# Antibody Fv designs against a GST C-terminal domain-containing protein

The target was a protein containing a glutathione S-transferase (GST) C-terminal domain, and the sequence used may be just one domain of it.

Target sequence: MAKQAQVIADGMCDACVLVFFENQREYPSKEWTDRQLRKVRGGLKALDGLVGERQFIIGNSLTLADIAAGCVLGYMTVRFKIFDWRAEFPRLAAYTDRLEERPSFKDSAPYPQTIKDKIV

Starting Fv: VH: EVQLVESGAEVKKPGASVKVSCKASGYTSRNAEYHWVRQAPGQRLEWMGWIQFNLGYIKYSQKFQDRVTITRDTSASTAYMELSSLRSEDTAIYYCAREDLTLVGYRRFPEFEVEFYWGQGTLVTVSS VL: QSALTQPASVSGSPGQSITISCTGTSSDVGRLYAVSWFQQHPGKAPKLMLYDVSKRASGVSSRFSGSKSGNTASLTISGLQAEDEADYYCSSQASSGVLVFGGGTKLTVL

Here is the predicted structure of the unmutated complex.
């Protein structure tokens, strides 16, 4: 089950990056971009189902499933502006906010701040 | 070097509309997000909305959504903001700003460098 | 959308360090990457100084640094210089794709 959350989060992140690169092209495909956005929305729906009303995806403690989901959702809070995913998935938005308040999540997640985000 | 040149200052009467243009040059990527931000004399910056230039996705400030229209012409590298039903309190400098993202890392999630370029500002004066 | 809270003014002497605060909510400033800072000299357009809370924009002096604790972000300017006298604005996302600015802080270098 932790692998399921990780696969969903990775697929969402890949779709976001694919939209970013397509949007840099001289003649971007709206139809192909919309397909990638459907993958993002599908991933959000899947994570919403995995989280539901719970505090954590697996059991009663923070796991790698929550790190994977929380990182992609945190990224999307700042960088994903194409549709209001937080209004569409309010339980996920609340889950993301609860995770971001936890020191144990902040210490475990690979953020630019945590990783010392300097260009190598 | 990226440069944004806005259209010239305008004087309008209450009830009219104004359309400000913002032409970009010197960029290496066609993808950018254009923000429209206004500043009344002696007042704070106020965000009006943005457009994702290449794909055309738009978001408006709730305050302005009924009166503002943001558009673009990709062939002319130009973004536009039109504000209708002008009032005296709309007297302000209207800035366009271009936000460019460069992907610099991709481990578990993408990491970006951000560049933010501003036009010179367009003074719109609304008076009788 | 309410403006983020900044002090109206701060002052310092050349060589000192000063800090400008920006207070919002858990729905904006409190988010991990949500905060940017802009410098505006009189009669000029704003200039990006910091983004993602603490990352310096290209060409910005290392004298400028940023941090955040809870729902309050801070811009710190060390080794204060006369050229630093300007208005400073924080910004944050209030929701996906919606920005909010702080009320601005006038920095005076005495």
């Amino acid at each position: 089950m932790a692998k399921q959350a990780q696969v969903i989060a990775d697929g969402m992140c890949d779709a976001c990056v694919l939209v970013f690169f397509e949007n840099q092209r001289e003649y971007p495909s709206k139809e192909w971009t919309d397909r990638q956005l459907r993958k993002v929305r599908g991933g959000l729906k899947a994570l919403d189902g995995l989280v539901g009303e719970r505090q954590f995806i697996i059991g009663n403690s923070l796991t790698l499933a929550d790190i994977a989901a929380g990182c992609v959702l945190g990224y999307m809070t700042v960088r994903f502006k194409i549709f209001d995913w937080r209004a569409e998935f309010p339980r996920l938005a609340a889950y993301t906010d609860r995770l971001e308040e936890r020191p144990s999540f902040k210490d475990s997640a690979p953020y630019p701040q945590t990783i010392k985000d300097k260009i190598v | 070097e990226v440069q944004l040149v806005e259209s010239g200052a305008e004087v309008k009467k209450p009830g009219a509309s104004v359309k400000v243009s913002c032409k970009a040059s010197g960029y290496t990527s066609r993808n950018a997000e254009y923000h429209w931000v206004r500043q009344a004399p002696g007042q704070r910056l106020e965000w009006m909305g943005w457009i994702q230039f290449n794909l055309g996705y738009i978001k408006y400030s709730q305050k302005f959504q009924d009166r503002v229209t943001i558009t673009r012409d990709t062939s002319a590298s130009t973004a536009y903001m039109e504000l209708s039903s002008l009032r005296s309190e709309d007297t302000a400098i209207y800035y366009c700003a271009r936000e460019d993202l460069t992907l610099v890392g991709y481990r578990r999630f993408p990491e970006f460098e951000v560049e933010f370029y501003w036009g010179q500002g367009t003074l719109v004066t609304v008076s009788s | 959308q309410s403006a983020l809270t900044q002090p109206a003014s701060v002052s310092g002497s050349p060589g000192q360090s000063i800090t400008i605060s920006c207070t919002g909510t858990s729905s904006d400033v409190g988010r991990l990457y949500a905060v940017s800072w802009f410098q505006q000299h009189p009669g000029k357009a704003p200039k990006l100084m910091l983004y993602d809370v603490s990352k310096r924009a290209s060409g910005v002096s290392s004298r400028f640094s940023g941090s955040k604790s809870g729902n309050t972000a801070s811009l710190t300017i060390s080794g204060l210089q006369a050229e630093d006298e300007a208005d400073y604005y924080c910004s944050s996302q209030a929701s996906s794709g919606v920005l909010v600015f702080g009320g601005g802080t006038k920095l005076t270098v005495l």

Binder residues carry the prefix H: (heavy chain) or L: (light chain), and target residues have none. Numbering is sequential along each chain. All structures and binding outcomes here were computational predictions, and none was measured.

The site spanned helices and loops. CDR-H3 lay along a hydrophobic surface that included Val17, Phe20, Phe21 and Tyr75, while CDR-H1 and CDR-H2 met the stretch from Asn23 to Pro28. Acidic binder residues paired with Arg79 and Lys81, and CDR-L1 reached Asp97. The starting Fv served as the first running best.

## H:Arg30 to Lys and L:Ser96 to Tyr

This mutant ranked about level with the starting Fv. In CDR-H1, lysine kept the positive charge but rested against Gln24 instead of Glu26. In CDR-L3, serine had only grazed Asp84, whereas tyrosine lay against Phe83 and Asp84. The added contact brought no net gain, and neither swap was kept.

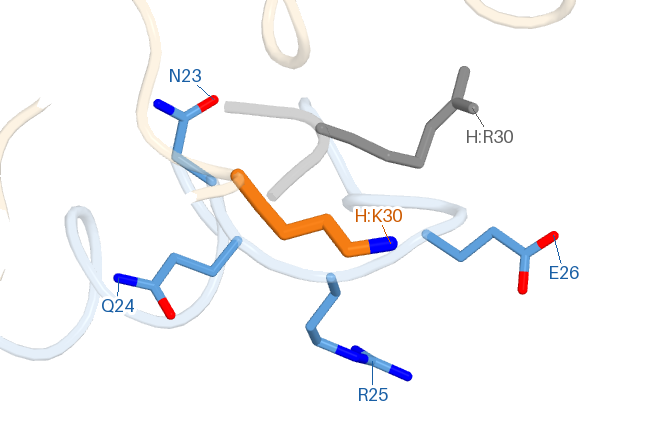
H:Arg30 to Lys near Gln24 and Glu26, with the old side chain gray, the new one orange and target residues blue. Each close-up shows one of several predicted models, with close polar atoms joined by dashes; the text counts only contacts that most of the models share.

## H:Asn31 to Val and L:Ser96 to Val

The two valines together were predicted to bind far better than the running best. In CDR-H1, H:Val31 gave up asparagine's hydrogen bond to Asn23, stayed against Asn23 and Gln24, and added Phe20. L:Val96 nestled among Lys81, Asp84, Trp85 and Arg86, where serine had offered little. Nearby, H:Arg30 gained a hydrogen bond to the Gln24 backbone.

Compact nonpolar side chains probably filled both spots better than the polar originals, though their separate shares were unknown. This mutant became the running best.

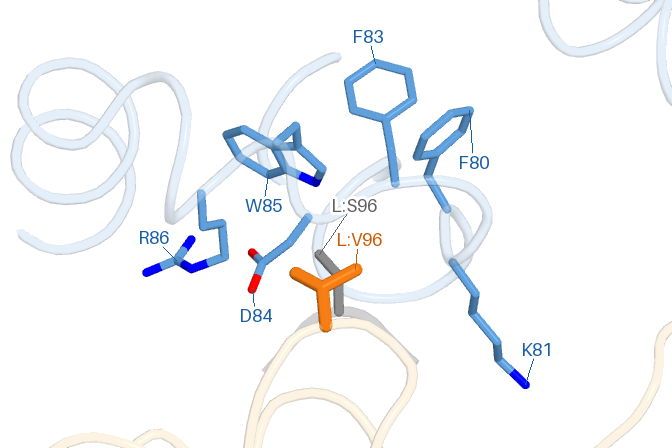
L:Ser96 to Val beside Lys81, Asp84, Trp85 and Arg86.

## H:Ser29 to Tyr and H:Glu99 to Arg

Predicted binding was far worse with these swaps. H:Glu99 in CDR-H3 had formed a salt bridge with Lys81, and arginine instead put a positive charge close to both Arg79 and Lys81. Repulsion was the likeliest cause, although H:Tyr29 in CDR-H1 also lost serine's faint contact with Gln24. Both swaps were dropped.

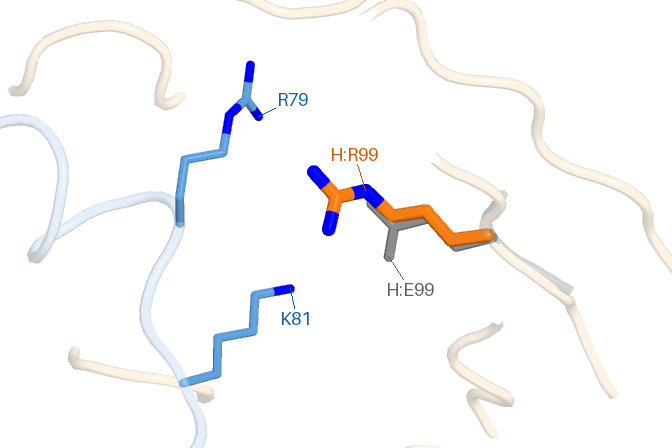
H:Glu99 to Arg with Arg79 and Lys81.

## H:Leu55 to Ile and H:Tyr57 to Ser

This CDR-H2 mutant ranked far below the running best. Leucine had touched Asn23 and Pro28, but isoleucine, which branches closer to the backbone, reached only Asn23. Serine lost the tyrosine's contact with Ile82. The loop apparently needed side chains long enough to cover these nonpolar spots, and neither swap was retained.

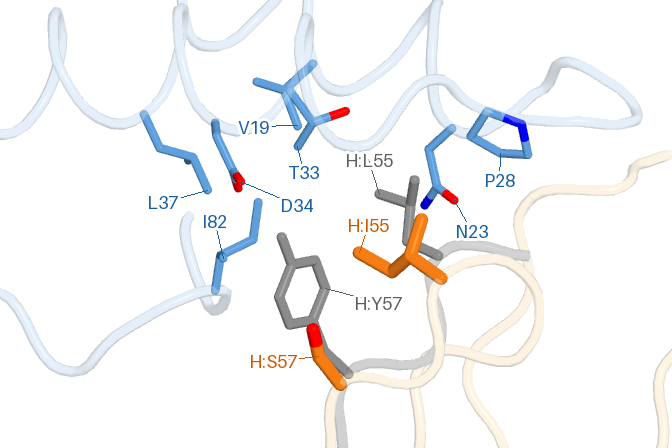
H:Leu55 to Ile and H:Tyr57 to Ser near Asn23, Pro28 and Ile82.

## H:Tyr106 to Ile and L:Gly97 to His

The pair was predicted to bind worse and was set aside. H:Tyr106 in CDR-H3 had brushed Gln113 and Ile115, and L:Gly97 in CDR-L3 had brushed Lys81. Neither replacement made a lasting contact. The light chain also lost hydrogen bonds to Asp97 and the Thr77 backbone, along with the L:Val96 contact with Lys81, so replacing the flexible glycine may have disturbed its neighbors.

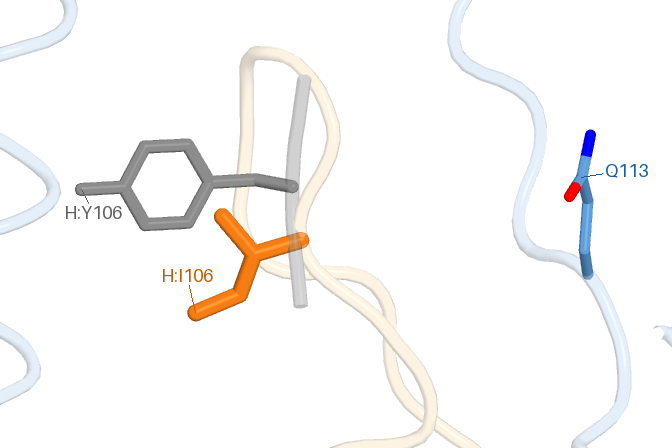
H:Tyr106 to Ile near Gln113.

## H:Leu55 to Asp and L:Ser95 to Ala

These swaps lowered the ranking and were not kept. Aspartate gave up leucine's fit against Asn23 and Pro28, only skimming Asn23 and Ile82, while alanine in CDR-L3 lost a marginal contact with Asp84. The Fv shifted on the target, gaining hydrogen bonds to Gln24 but losing the contact between H:Leu103 and Phe20. A short, charged side chain seemed a poor partner for the proline ring.

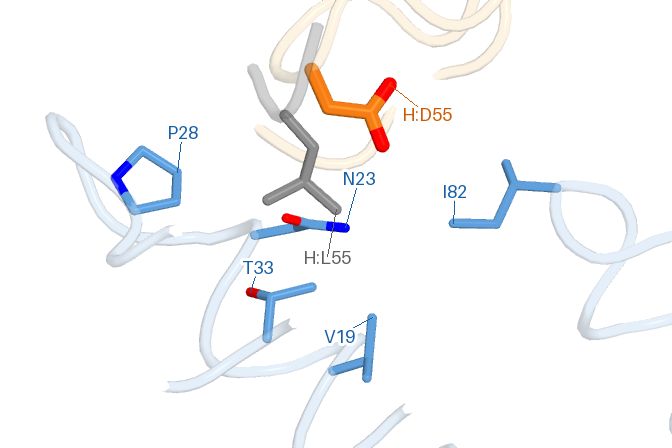
H:Leu55 to Asp among Asn23, Pro28 and Ile82.

## H:Asn54 to Thr and H:Pro110 to Val

The mutant ranked lower than the running best. In CDR-H2, asparagine had hydrogen-bonded to the backbone of Asn23 and Arg25. Threonine held on to Asn23 and Pro28 but lost Arg25. In CDR-H3, valine kept proline's contact with Tyr75 but not Val17, and neighboring H:Phe109 slipped off Val72 and Tyr75. Proline's rigidity may have helped seat that phenylalanine. Both original residues stayed.

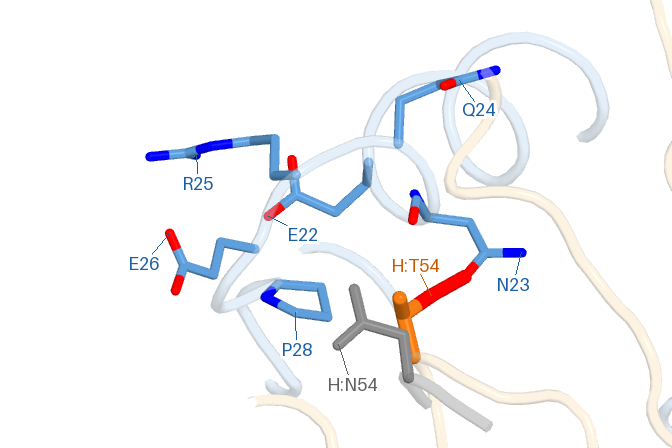
H:Asn54 to Thr beside Asn23, Arg25 and Pro28.

## H:Leu55 to Asp and L:Tyr51 to Arg

With this combination the Fv was predicted to bind far worse. Aspartate again left Asn23 and Pro28, the Fv again shifted, and H:Asn54 lost Arg25 and Pro28. In the framework, L:Tyr51 had lightly touched Arg79, whereas arginine found no stable partner. A positive charge near that basic residue may have added to the cost. The running best was unchanged.

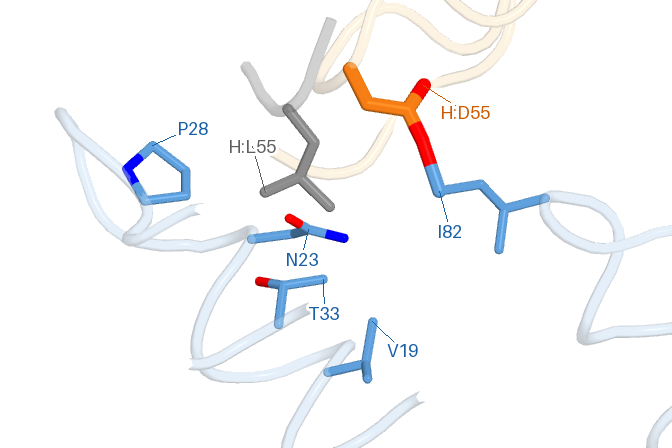
H:Leu55 to Asp with Val19, Asn23, Pro28 and Ile82.

## H:Arg108 to Pro and L:Asp28 to Glu

This mutant was predicted to bind better. In CDR-H3, arginine had only glanced off Cys13, Ile67 and Pro110, while proline sat firmly against the target's Pro110. H:Arg107 gained a salt bridge with Asp14 and a backbone-to-backbone hydrogen bond with Gln113, and H:Leu103 reached Ile115. H:Glu99 lost its bridge to Lys81.

Proline plausibly stiffened the loop in a shape that suited the target. Position 28 in CDR-L1 made no consistent contact before or after, but an indirect effect remained possible. Both swaps entered the running best.

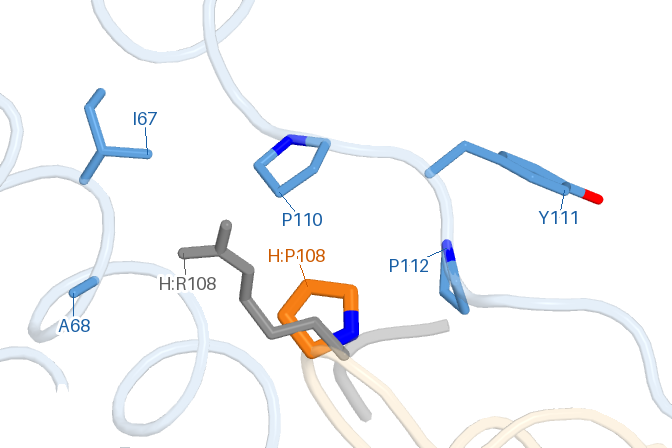
H:Arg108 to Pro near the target's Ile67, Pro110 and Pro112.

## H:Val31 to Leu and H:Thr102 to Leu

The two leucines ranked below the new running best and were discarded. Valine had touched Phe20, Asn23 and Gln24, but the longer leucine kept only Asn23. In CDR-H3, threonine's contact with Lys118 faded to a slight one. Extra bulk appeared to fit these spots less closely.

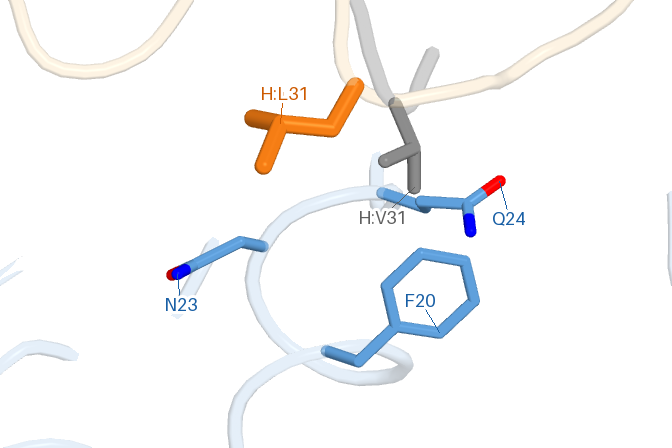
H:Val31 to Leu with Phe20, Asn23 and Gln24.

## H:Asn54 to Arg and L:Arg31 to Trp

These swaps sent the ranking far down and were not carried forward. H:Arg54 still hydrogen-bonded to target backbone, now at Arg25 and Glu26 rather than Asn23 and Arg25. In CDR-L1, tryptophan lost arginine's salt bridges with Asp97 and Glu101 and gained nothing in return. The Fv shifted, losing H:Leu55 against Pro28 and H:Leu103 against Ile115. Removing the charged anchor was a likely cause, though the bulkier H:Arg54 could have contributed.

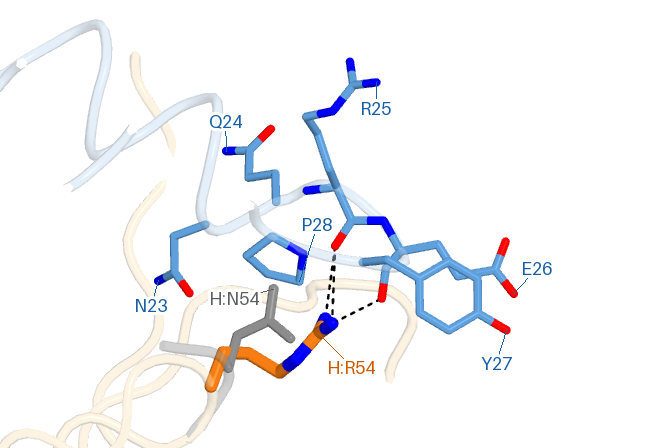
H:Asn54 to Arg along the stretch from Asn23 to Pro28.

## H:Tyr106 to Phe and L:Gln93 to Tyr

Predicted binding worsened with this pair. H:Tyr106 by now lay against Val17 and Ile115, and phenylalanine kept only Val17. In CDR-L3, tyrosine traded glutamine's hydrogen bond to the Thr77 backbone for one to Lys81. H:Leu103 also left Ile115 and H:Phe109 left Tyr75, losses that new salt bridges elsewhere apparently did not repay. Neither swap was adopted.

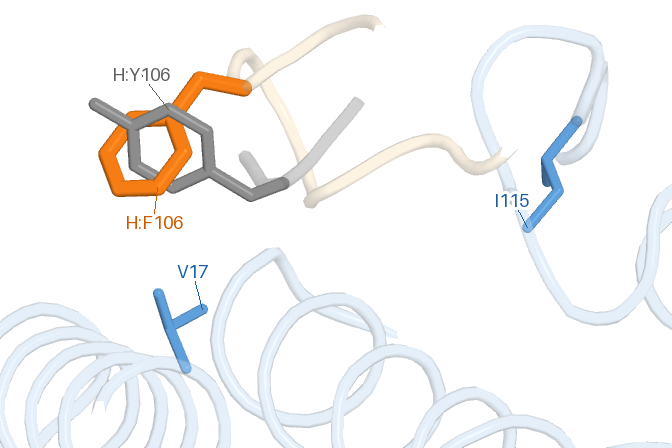
H:Tyr106 to Phe with Val17 and Ile115.

## H:Thr28 to Leu and H:Val31 to Leu

This CDR-H1 mutant ranked lower, leaving the running best in place. H:Leu28 lost threonine's slight contact with Val120. H:Leu31 touched Asn23 and Gln24 but again missed Phe20, and H:Leu103 lost Phe20 too. Both mutants carrying H:Leu31 thus pointed to valine as the better fit, although each included another swap.

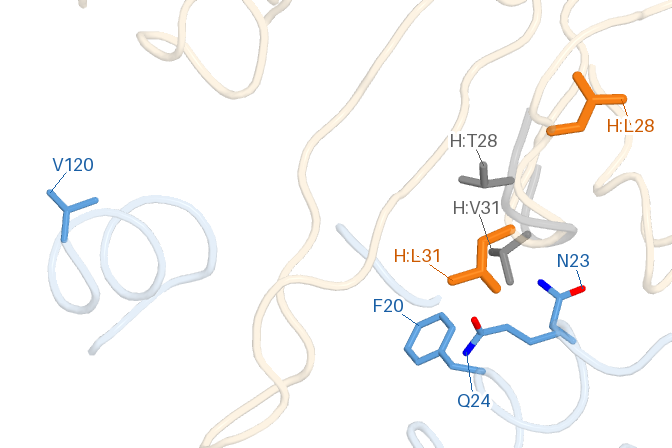
H:Val31 to Leu and H:Thr28 to Leu near Phe20, Asn23, Gln24 and Val120.

## H:Leu101 to Val and H:Tyr106 to Trp

These CDR-H3 swaps left predicted binding about the same. Position 101 stayed peripheral, grazing Phe20 but no longer Arg79. Tryptophan kept Val17, exchanged Ile115 for Phe21, and formed a backbone-to-backbone hydrogen bond with Gln113. A large aromatic ring seemed tolerated here, but neither swap was kept.

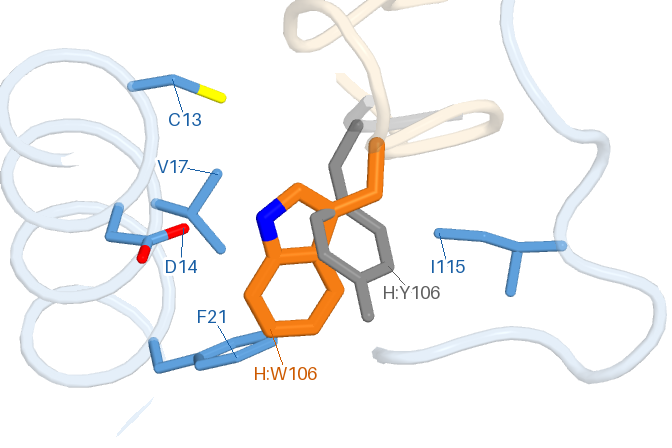
H:Tyr106 to Trp among Val17, Phe21 and Ile115.

## The best design

The overall best carried H:Asn31 to Val, H:Arg108 to Pro, L:Asp28 to Glu and L:Ser96 to Val. It was predicted to bind far better than the starting Fv, with a confidently modelled interface.

Final Fv: VH: EVQLVESGAEVKKPGASVKVSCKASGYTSRVAEYHWVRQAPGQRLEWMGWIQFNLGYIKYSQKFQDRVTITRDTSASTAYMELSSLRSEDTAIYYCAREDLTLVGYRPFPEFEVEFYWGQGTLVTVSS VL: QSALTQPASVSGSPGQSITISCTGTSSEVGRLYAVSWFQQHPGKAPKLMLYDVSKRASGVSSRFSGSKSGNTASLTISGLQAEDEADYYCSSQASVGVLVFGGGTKLTVL

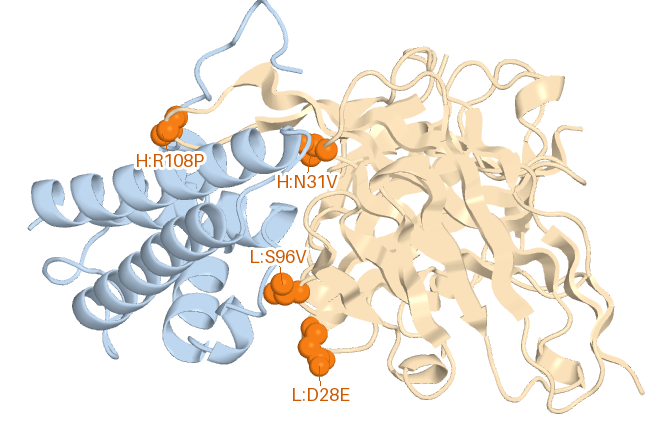
The whole final complex, with the target pale blue, the binder pale orange and side chains that differ from the start as orange spheres.

## What the predictions favored for this target

The predictions favored a nonpolar CDR-H3, with H:Leu103, H:Phe109, H:Pro110 and H:Phe112 covering Val17, Phe20, Phe21, Tyr75 and Ile115. H:Pro108 and tyrosine or tryptophan at H:106 suited that surface. Compact valines fitted at H:31 and L:96, while H:Leu55 and H:Tyr57 covered Pro28 and Ile82.

Around this core, they favored matched charges: H:Glu33, H:Glu99 and L:Asp52 facing Arg79 and Lys81, L:Arg31 facing Asp97 and Glu101, and H:Arg107 facing Asp14. H:Asn54 and L:Gln93 supplied hydrogen bonds to the target backbone.

Because swaps came in pairs, single-position preferences remained inferences. The changes to avoid appeared to be positive charge near Arg79 and Lys81, aspartate at H:55, leucine at H:31, a small side chain at H:57, and loss of L:Arg31 or H:Pro110.